The target was a DsrE-like protein.

Target sequence: MKLLIRLHTPTEMASYEGCALALTLATFGHEVQLYLDAPVFGFLMQPNSRLQGMIQALELYDMPPAWLPDDVFSGWIAGMLPTDLATQLVLIPEEVNLQVFEQILTF

Starting minibinder: SRLRELARRFERAMRALRRARDDADRRRALREARRVLREILRELARQDPEAYREVLEYVYRKARERRFGGSVRDYARFLADVYRFIQRKIARQ

Folding the sequences together gives this model.
């Protein structure tokens, strides 16, 4: 199953639950793509947040880099992060067809 | 049986993880353990779909309770916990 998990709710619990589901499904062979929407950027920028720790772990779970919105602000945010976080993030590519996902879950 | 063979492979991968001397070897062993655990789950789904569903429910609950630090140690513990749960389900049959 190919799944998109979008993090949108600006609470630590919602971001954690979305990431935990994503990492769990990826562990058991599902194709999972994370998308971090602007409302969670505060947690992404917070040192030692749960979200930072889970994004740093994406490669360990063989997940692709998480997507950020394709805009200038998101690019600046990614550019300010340490290398070990920045390598796990990418602006959502223009060619992406969201219809390939069988489900889109928002947290 | 196939499940017994896979269990031995999982345990070898976890031993290799504990003996690894650098991060590359640790990550390689961890990926092997994960790959074998996926095969165990696939085989369990074929042999006992109800036990498989119970394992998936356990996995979801455990993931929600985890405290991720992004470490190899945390991920290895997660895989080991799932493996132990699977063994308990198989042993009760």
């Amino acid at each position: 199953m190919k799944l998109l998990i979008r993090l949108h709710t600006p609470t630590e619990m919602a971001s954690y639950e979305g990431c935990a589901l994503a990492l769990t499904l990826a562990t058991f062979g599902h194709e999972v793509q994370l998308y971090l929407d602007a409302p969670v950027f505060g947690f992404l920028m917070q040192p030692n947040s749960r979200l930072q720790g889970m994004i740093q772990a994406l490669e360990l779970y063989d997940m692709p880099p998480a997507w950020l919105p394709d805009d200038v602000f998101s690019g600046w945010i990614a550019g300010m992060l340490p290398t070990d976080l920045a390598t796990q993030l990418v602006l959502i590519p223009e060619e992406v067809n969201l219809q390939v996902f069988e489900q889109i879950l928002t947290f | 049986s196939r499940l017994r063979e896979l269990a031995r492979r999982f345990e070898r991968a976890m031993r290799a993880l504990r003996r690894a001397r650098d991060d590359a070897d640790r990550r390689r062993a961890l990926r092997e353990a994960r790959r074998v655990l996926r095969e165990i789950l696939r085989e369990l789904a074929r042999q006992d779909p109800e036990a498989y569903r119970e394992v998936l429910e356990y996995v979801y609950r455990k993931a929600r309770e985890r405290r991720f630090g992004g470490s190899v140690r945390d991920y290895a513990r997660f895989l080991a916990d799932v493996y132990r749960f699977i063994q308990r389900k198989i042993a009760r049959q």

Every structure and binding outcome here was computed; none was measured.

## Mutant 1

We begin with p.Arg38Leu, which was expected to reduce affinity relative to the template, our best design at any given point. From the binder's second helix, Arg38 had hydrogen-bonded to the backbone of target Ala26 and Thr27 and rested against Phe28 and Gly29. Leucine's side chain offers no hydrogen bonds, which may explain why no reliable pose emerged.

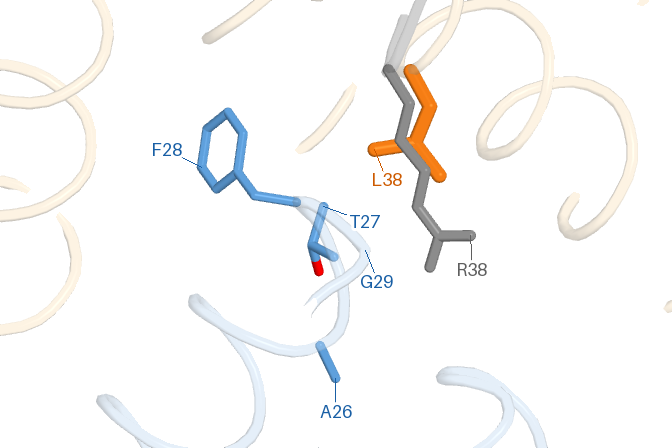
p.Arg38Leu beside target Ala26 to Gly29, with the old side chain gray, the new one orange and target residues blue. The close-ups each come from a single predicted structure, whose polar contacts are dashed; the text goes by what most predictions agree on, which may be fewer bonds.

## Mutant 2

At the same position, p.Arg38Asn was a poorer predicted binder. Its placement was uncertain. Asparagine is polar, but perhaps too short to reach the target's backbone.

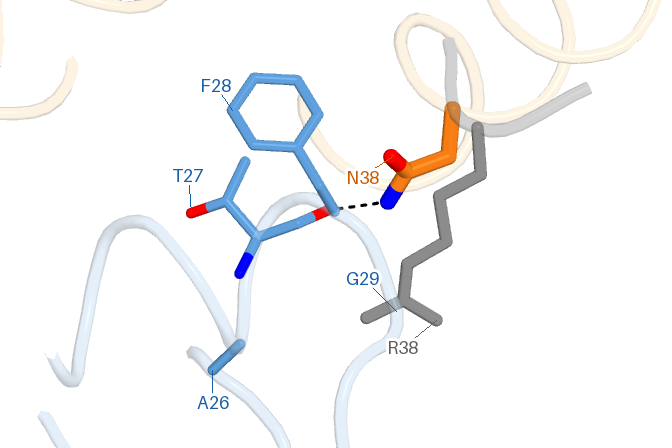
p.Arg38Asn with target Ala26 to Gly29.

## Mutant 3

With p.Arg27Gly/p.Tyr60Phe, the modelled interface deteriorated. Binder Arg27 had only grazed target Leu60, while Tyr60, in the third helix, lay against target Leu21. Glycine might have loosened the second helix, or the tyrosine hydroxyl might have mattered; no dependable pose helped decide.

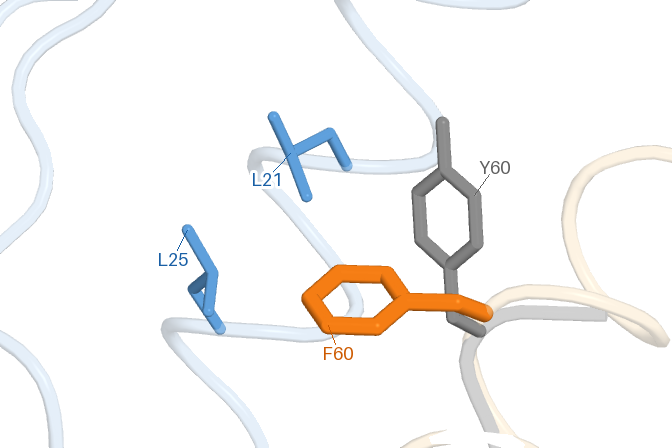
p.Tyr60Phe on the template's pose, near target Leu21 and Leu25.

## Mutant 4

Next, p.Arg31Lys/p.Arg38Lys/p.Tyr75Thr/p.Phe78Glu was expected to reduce affinity. The lysines preserved charge, including where Arg31 had paired with target Asp62. But the fourth helix lost the rings that had covered target Thr27, Phe28, Leu60 and Tyr61. Glutamate plausibly suited that largely nonpolar surface badly, though the pose was unresolved.

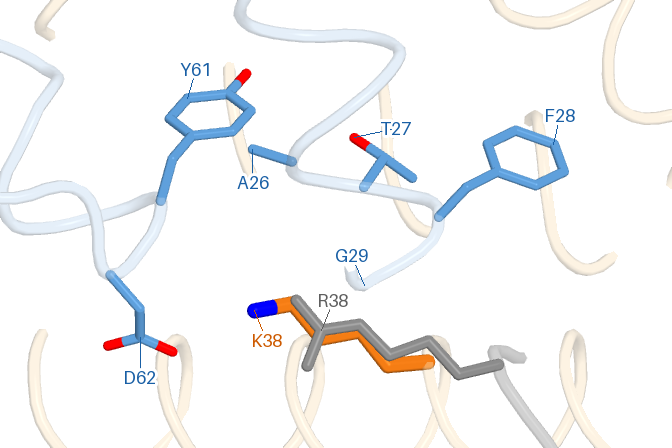
p.Arg38Lys with target Ala26 to Gly29, Tyr61 and Asp62.

## Mutant 5

The combination p.Arg34Glu/p.Arg64Pro/p.Phe68Tyr/p.Gly70Trp was a much poorer predicted binder. It could not be placed confidently, and there were several suspects. Glutamate replaced a salt-bridge partner of target Asp62 with a like charge, proline entered the third helix, and the binder's loop gained a hydroxyl and a bulky ring near hydrophobic target residues.

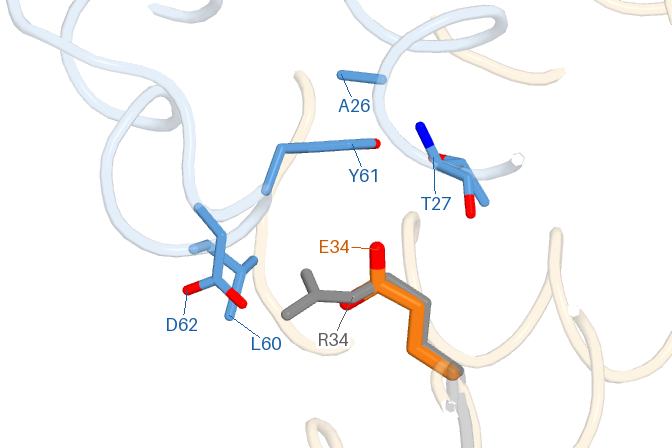
p.Arg34Glu on the template's pose, near target Leu60, Tyr61 and Asp62.

## Mutant 6

The modelled interface deteriorated with p.Arg64Trp/p.Tyr75Lys. Tryptophan could not reproduce Arg64's salt bridge to target Glu17, and lysine put a charge where Tyr75 had met target Thr27, Leu60 and Tyr61. Either might account for the uncertain pose.

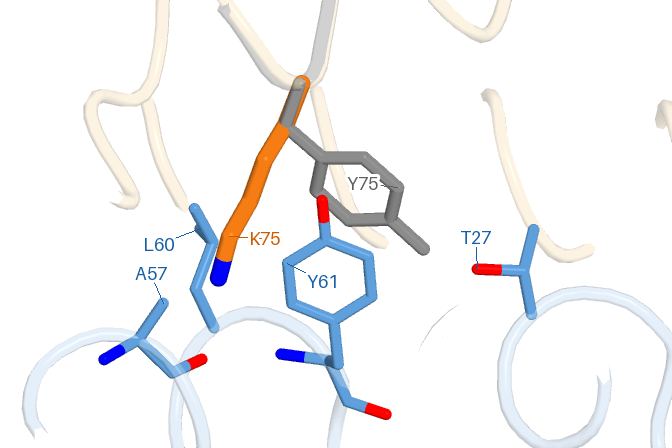
p.Tyr75Lys on the template's pose, near target Thr27, Leu60 and Tyr61.

## Mutant 7

For p.Leu41Thr/p.Arg64Tyr/p.Phe78Asn/p.Leu79Ile, predicted affinity fell. Binder Leu41 and Phe78, both touching target Phe28, became smaller and polar, and the charge facing target Glu17 disappeared. Leu79 had only brushed target Thr27. Lost packing or charge pairing could have been responsible, but no firm pose emerged.

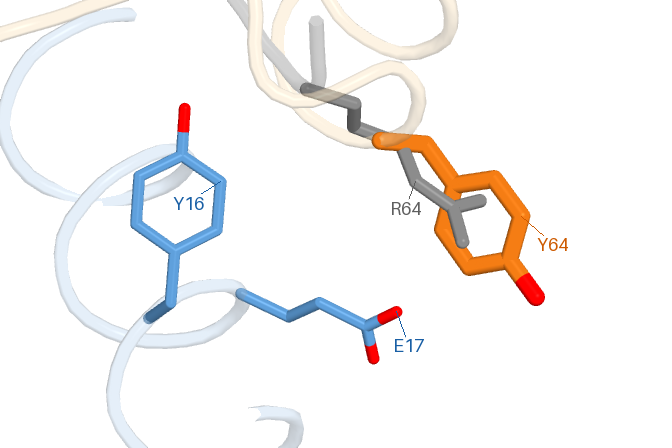
p.Arg64Tyr with target Tyr16 and Glu17.

## Mutant 8

The pair p.Phe78Leu/p.Val82Gln gave a poorer predicted binder. Both fourth-helix positions had leaned on target Phe28. Shrinking one and making the other polar may have weakened that packing, although the mutant's position remained unclear.

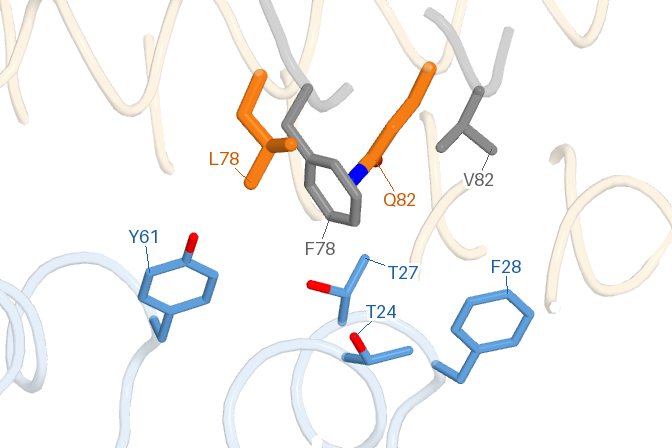
p.Phe78Leu/p.Val82Gln around target Thr27 and Phe28.

## Mutant 9

With p.Glu65Arg/p.Phe68Leu, predicted affinity was essentially unchanged, and the template stayed. Binder position 65 went from skimming target Tyr16 to no lasting contact. In the loop, Phe68 had touched target Ala20, Leu23, Met54 and Tyr61; leucine kept Ala20 and made a backbone hydrogen bond to Tyr16. Binder Ala63 left target Thr24, but Gly69 bonded to target Tyr61 and Val72 reached target Leu60, apparently balancing the losses.

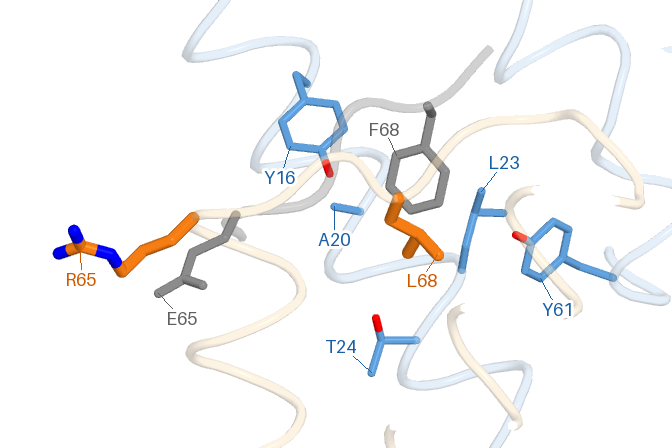
p.Glu65Arg/p.Phe68Leu near target Tyr16, Ala20 and Leu23, with the template laid onto the new pose.

## Mutant 10

The swaps p.Val59Leu/p.Ala63Phe/p.Tyr75Lys/p.Phe78Leu were expected to reduce affinity sharply. Binder Val59 and Ala63 had sat against target Phe28 and Thr24, respectively. Enlarging them may have crowded the third helix just as the fourth lost aromatic packing, though no trustworthy pose confirmed this.

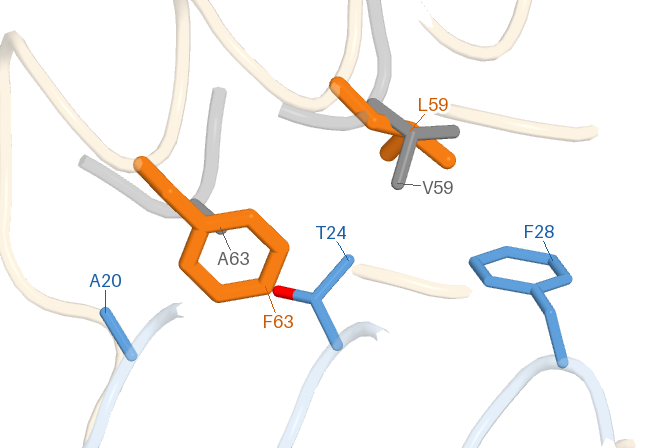
p.Val59Leu/p.Ala63Phe on the template's pose, near target Ala20, Thr24 and Phe28.

## Mutant 11

The single swap p.Leu37Gln was expected to enhance affinity greatly, and this mutant became the template. Leu37, in the second helix, had touched target Phe28, yet glutamine made no steady target contact. Instead, binder Tyr52 and Val55 met Phe28, and Arg38 took over the salt bridge to target Asp62 from Arg31 and Arg34. Arg34 also left target Thr27. The benefit therefore seemed indirect, perhaps from letting the helices settle differently against the target.

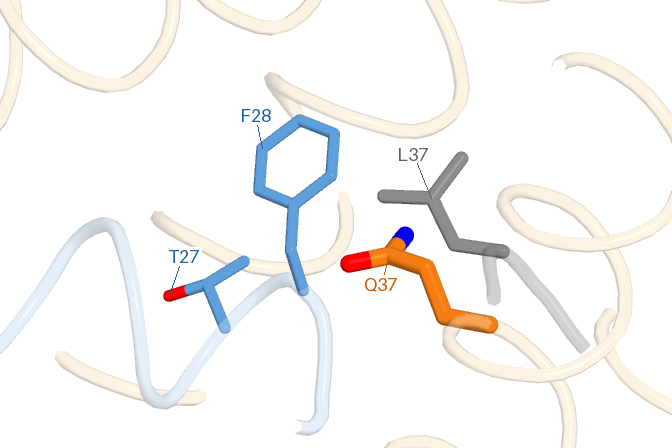
p.Leu37Gln with target Thr27 and Phe28.

## Mutant 12

On this template, p.Phe78Leu alone was a far poorer predicted binder. The binder's ring had now spanned target Thr27 and Tyr61, whereas leucine reached only Tyr61. A broad aromatic side chain probably filled this space better.

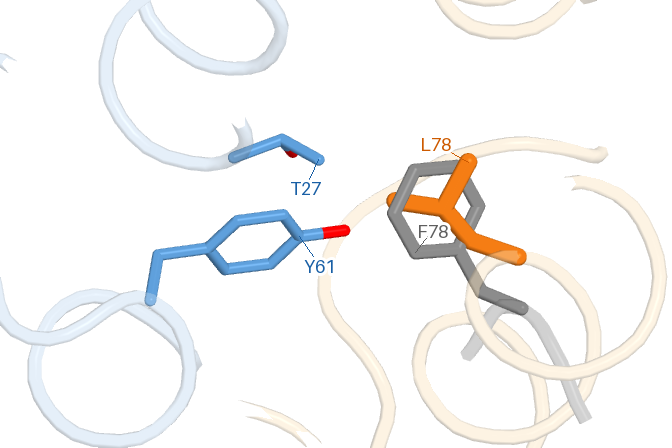
p.Phe78Leu with target Thr27 and Tyr61.

## Mutant 13

With p.Arg64His/p.Arg67Ile/p.Gly70Leu/p.Tyr75Leu, the modelled interface deteriorated severely. Binder Arg64 had paired with target Glu17, which the shorter, mostly neutral histidine was unlikely to match. Loop residues Arg67 and Gly70 had only skimmed the target, while Tyr75 had covered target Leu60 and Tyr61. Without a credible pose, no swap could be singled out.

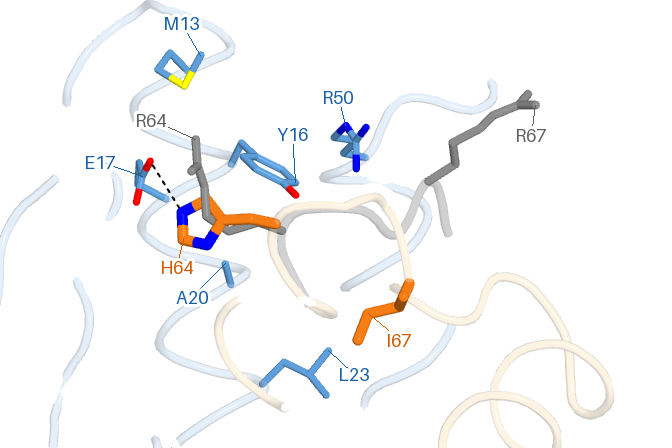
p.Arg64His/p.Arg67Ile near target Glu17, Ala20 and Arg50.

## Mutant 14

Predicted affinity dropped steeply with p.Arg34Asp/p.Arg38Gln. Both binder arginines had hydrogen-bonded to the target's backbone around Asp62, and Arg38 had supplied the salt bridge. Replacing their positive charges with a net negative one plausibly repelled that aspartate, though the pose was undetermined.

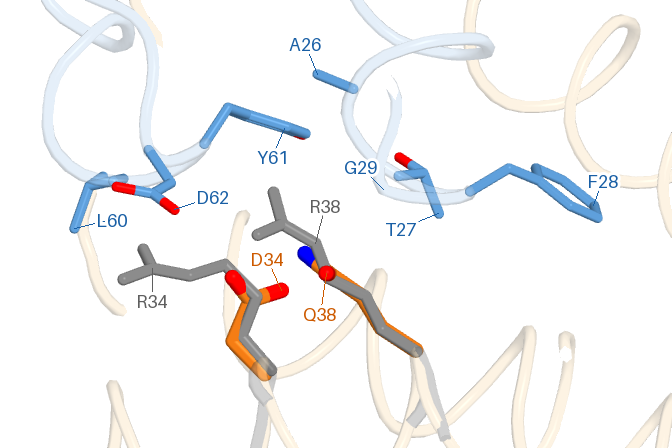
p.Arg34Asp/p.Arg38Gln on the template's pose, near target Ala26, Leu60 and Asp62.

## Mutant 15

The pair p.Arg38Gln/p.Tyr75Ala was a better predicted binder and became the template. Gln38 gave up target Tyr61 and Asp62 but kept the hydrogen bond to Ala26's backbone and the contact with Gly29. Ala75 still touched target Leu60 and Tyr61, so the ring appeared dispensable. Binder Leu30 gained target Leu60, while Phe78 left target Thr27. These contacts did not clearly explain the gain, and neither swap was tested alone.

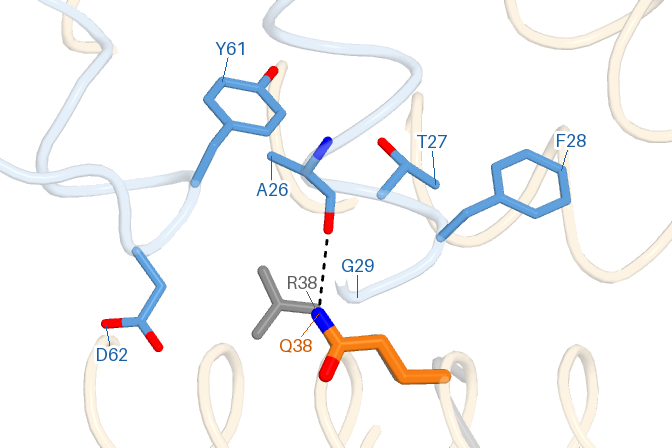
p.Arg38Gln with target Ala26, Gly29, Tyr61 and Asp62.

## Mutant 16

The modelled interface deteriorated markedly with p.Phe68Leu/p.Ala75Phe. Leu68 kept target Leu23 but lost Met54 and Tyr61, and binder Val55 left target Phe28. Phe75 touched the same residues as alanine had, so its extra bulk may simply have displaced its neighbors.

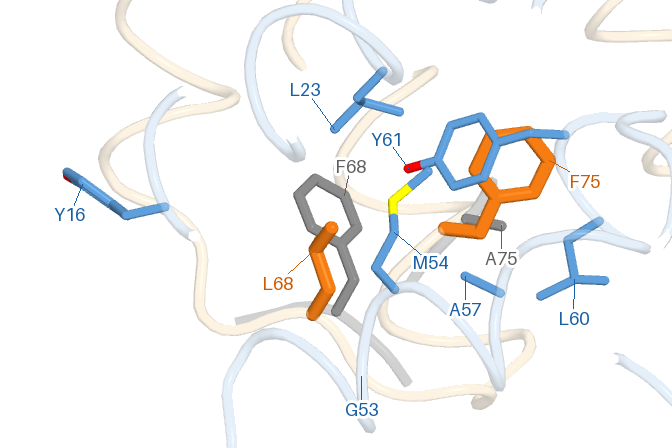
p.Phe68Leu/p.Ala75Phe near target Leu23, Met54, Leu60 and Tyr61.

## Mutant 17

The swaps p.Glu50Arg/p.Leu56Phe/p.Arg66Met/p.Phe68Leu were expected to enhance affinity and were carried forward. In the third helix, Phe56 extended leucine's contact with target Phe28 to Thr24 and Leu25. This time Leu68 retained target Leu23, Met54 and Tyr61. Met66 lost a backbone hydrogen bond to target Arg50 but removed a positive charge near it, while binder position 50 still made no stable contact. Binder Arg31 met target Asp62, and Phe78 regained target Thr27. Broader packing plausibly helped, but the credit could not be divided.

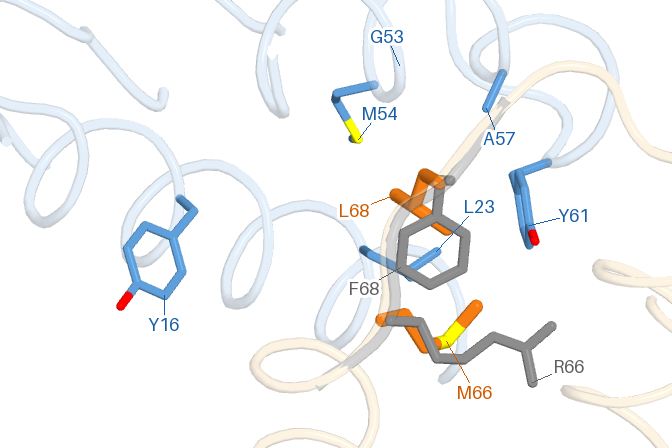
p.Arg66Met/p.Phe68Leu near target Leu23, Met54 and Tyr61.

## What the target wanted

Mutant 17 was the best overall, a far better predicted binder than the starting design, with a confidently modelled interface. It carried p.Leu37Gln/p.Arg38Gln/p.Glu50Arg/p.Leu56Phe/p.Arg66Met/p.Phe68Leu/p.Tyr75Ala.

Final sequence: SRLRELARRFERAMRALRRARDDADRRRALREARRVQQEILRELARQDPRAYREVFEYVYRKAREMRLGGSVRDAARFLADVYRFIQRKIARQ

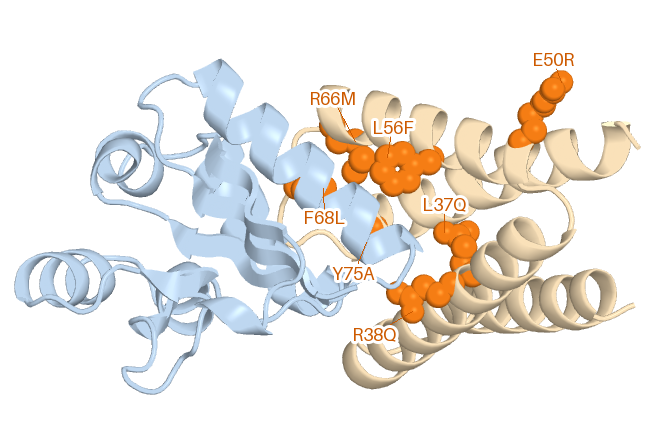
The final complex, with the target pale blue, the binder pale orange and side chains differing from the start as orange spheres.

The predictions favored a hydrophobic center. Binder Leu41, Tyr52, Val55, Phe56 and Val59 gathered around target Phe28, while Tyr60 and Ala63 continued along that target helix to Ala20. Binder position 68 accepted leucine or phenylalanine against target Leu23, Met54 and Tyr61, depending on its neighbors. Position 75 did well with alanine, and position 78 preferred phenylalanine to leucine. At position 37, glutamine was strongly favored over leucine despite making no steady target contact.

Around the rim, the favored designs kept binder Arg34 near target Asp62, Arg64 paired with target Glu17, and arginine or glutamine at binder position 38 to reach the backbone of target Ala26.

The predictions argued against leucine or asparagine at binder position 38 and against shrinking Phe78. More tentatively, since these swaps came in combinations, they disfavored acids at position 34, replacement of Arg64, charges at 75 or 78, and extra bulk at 63, 70 or in place of Ala75.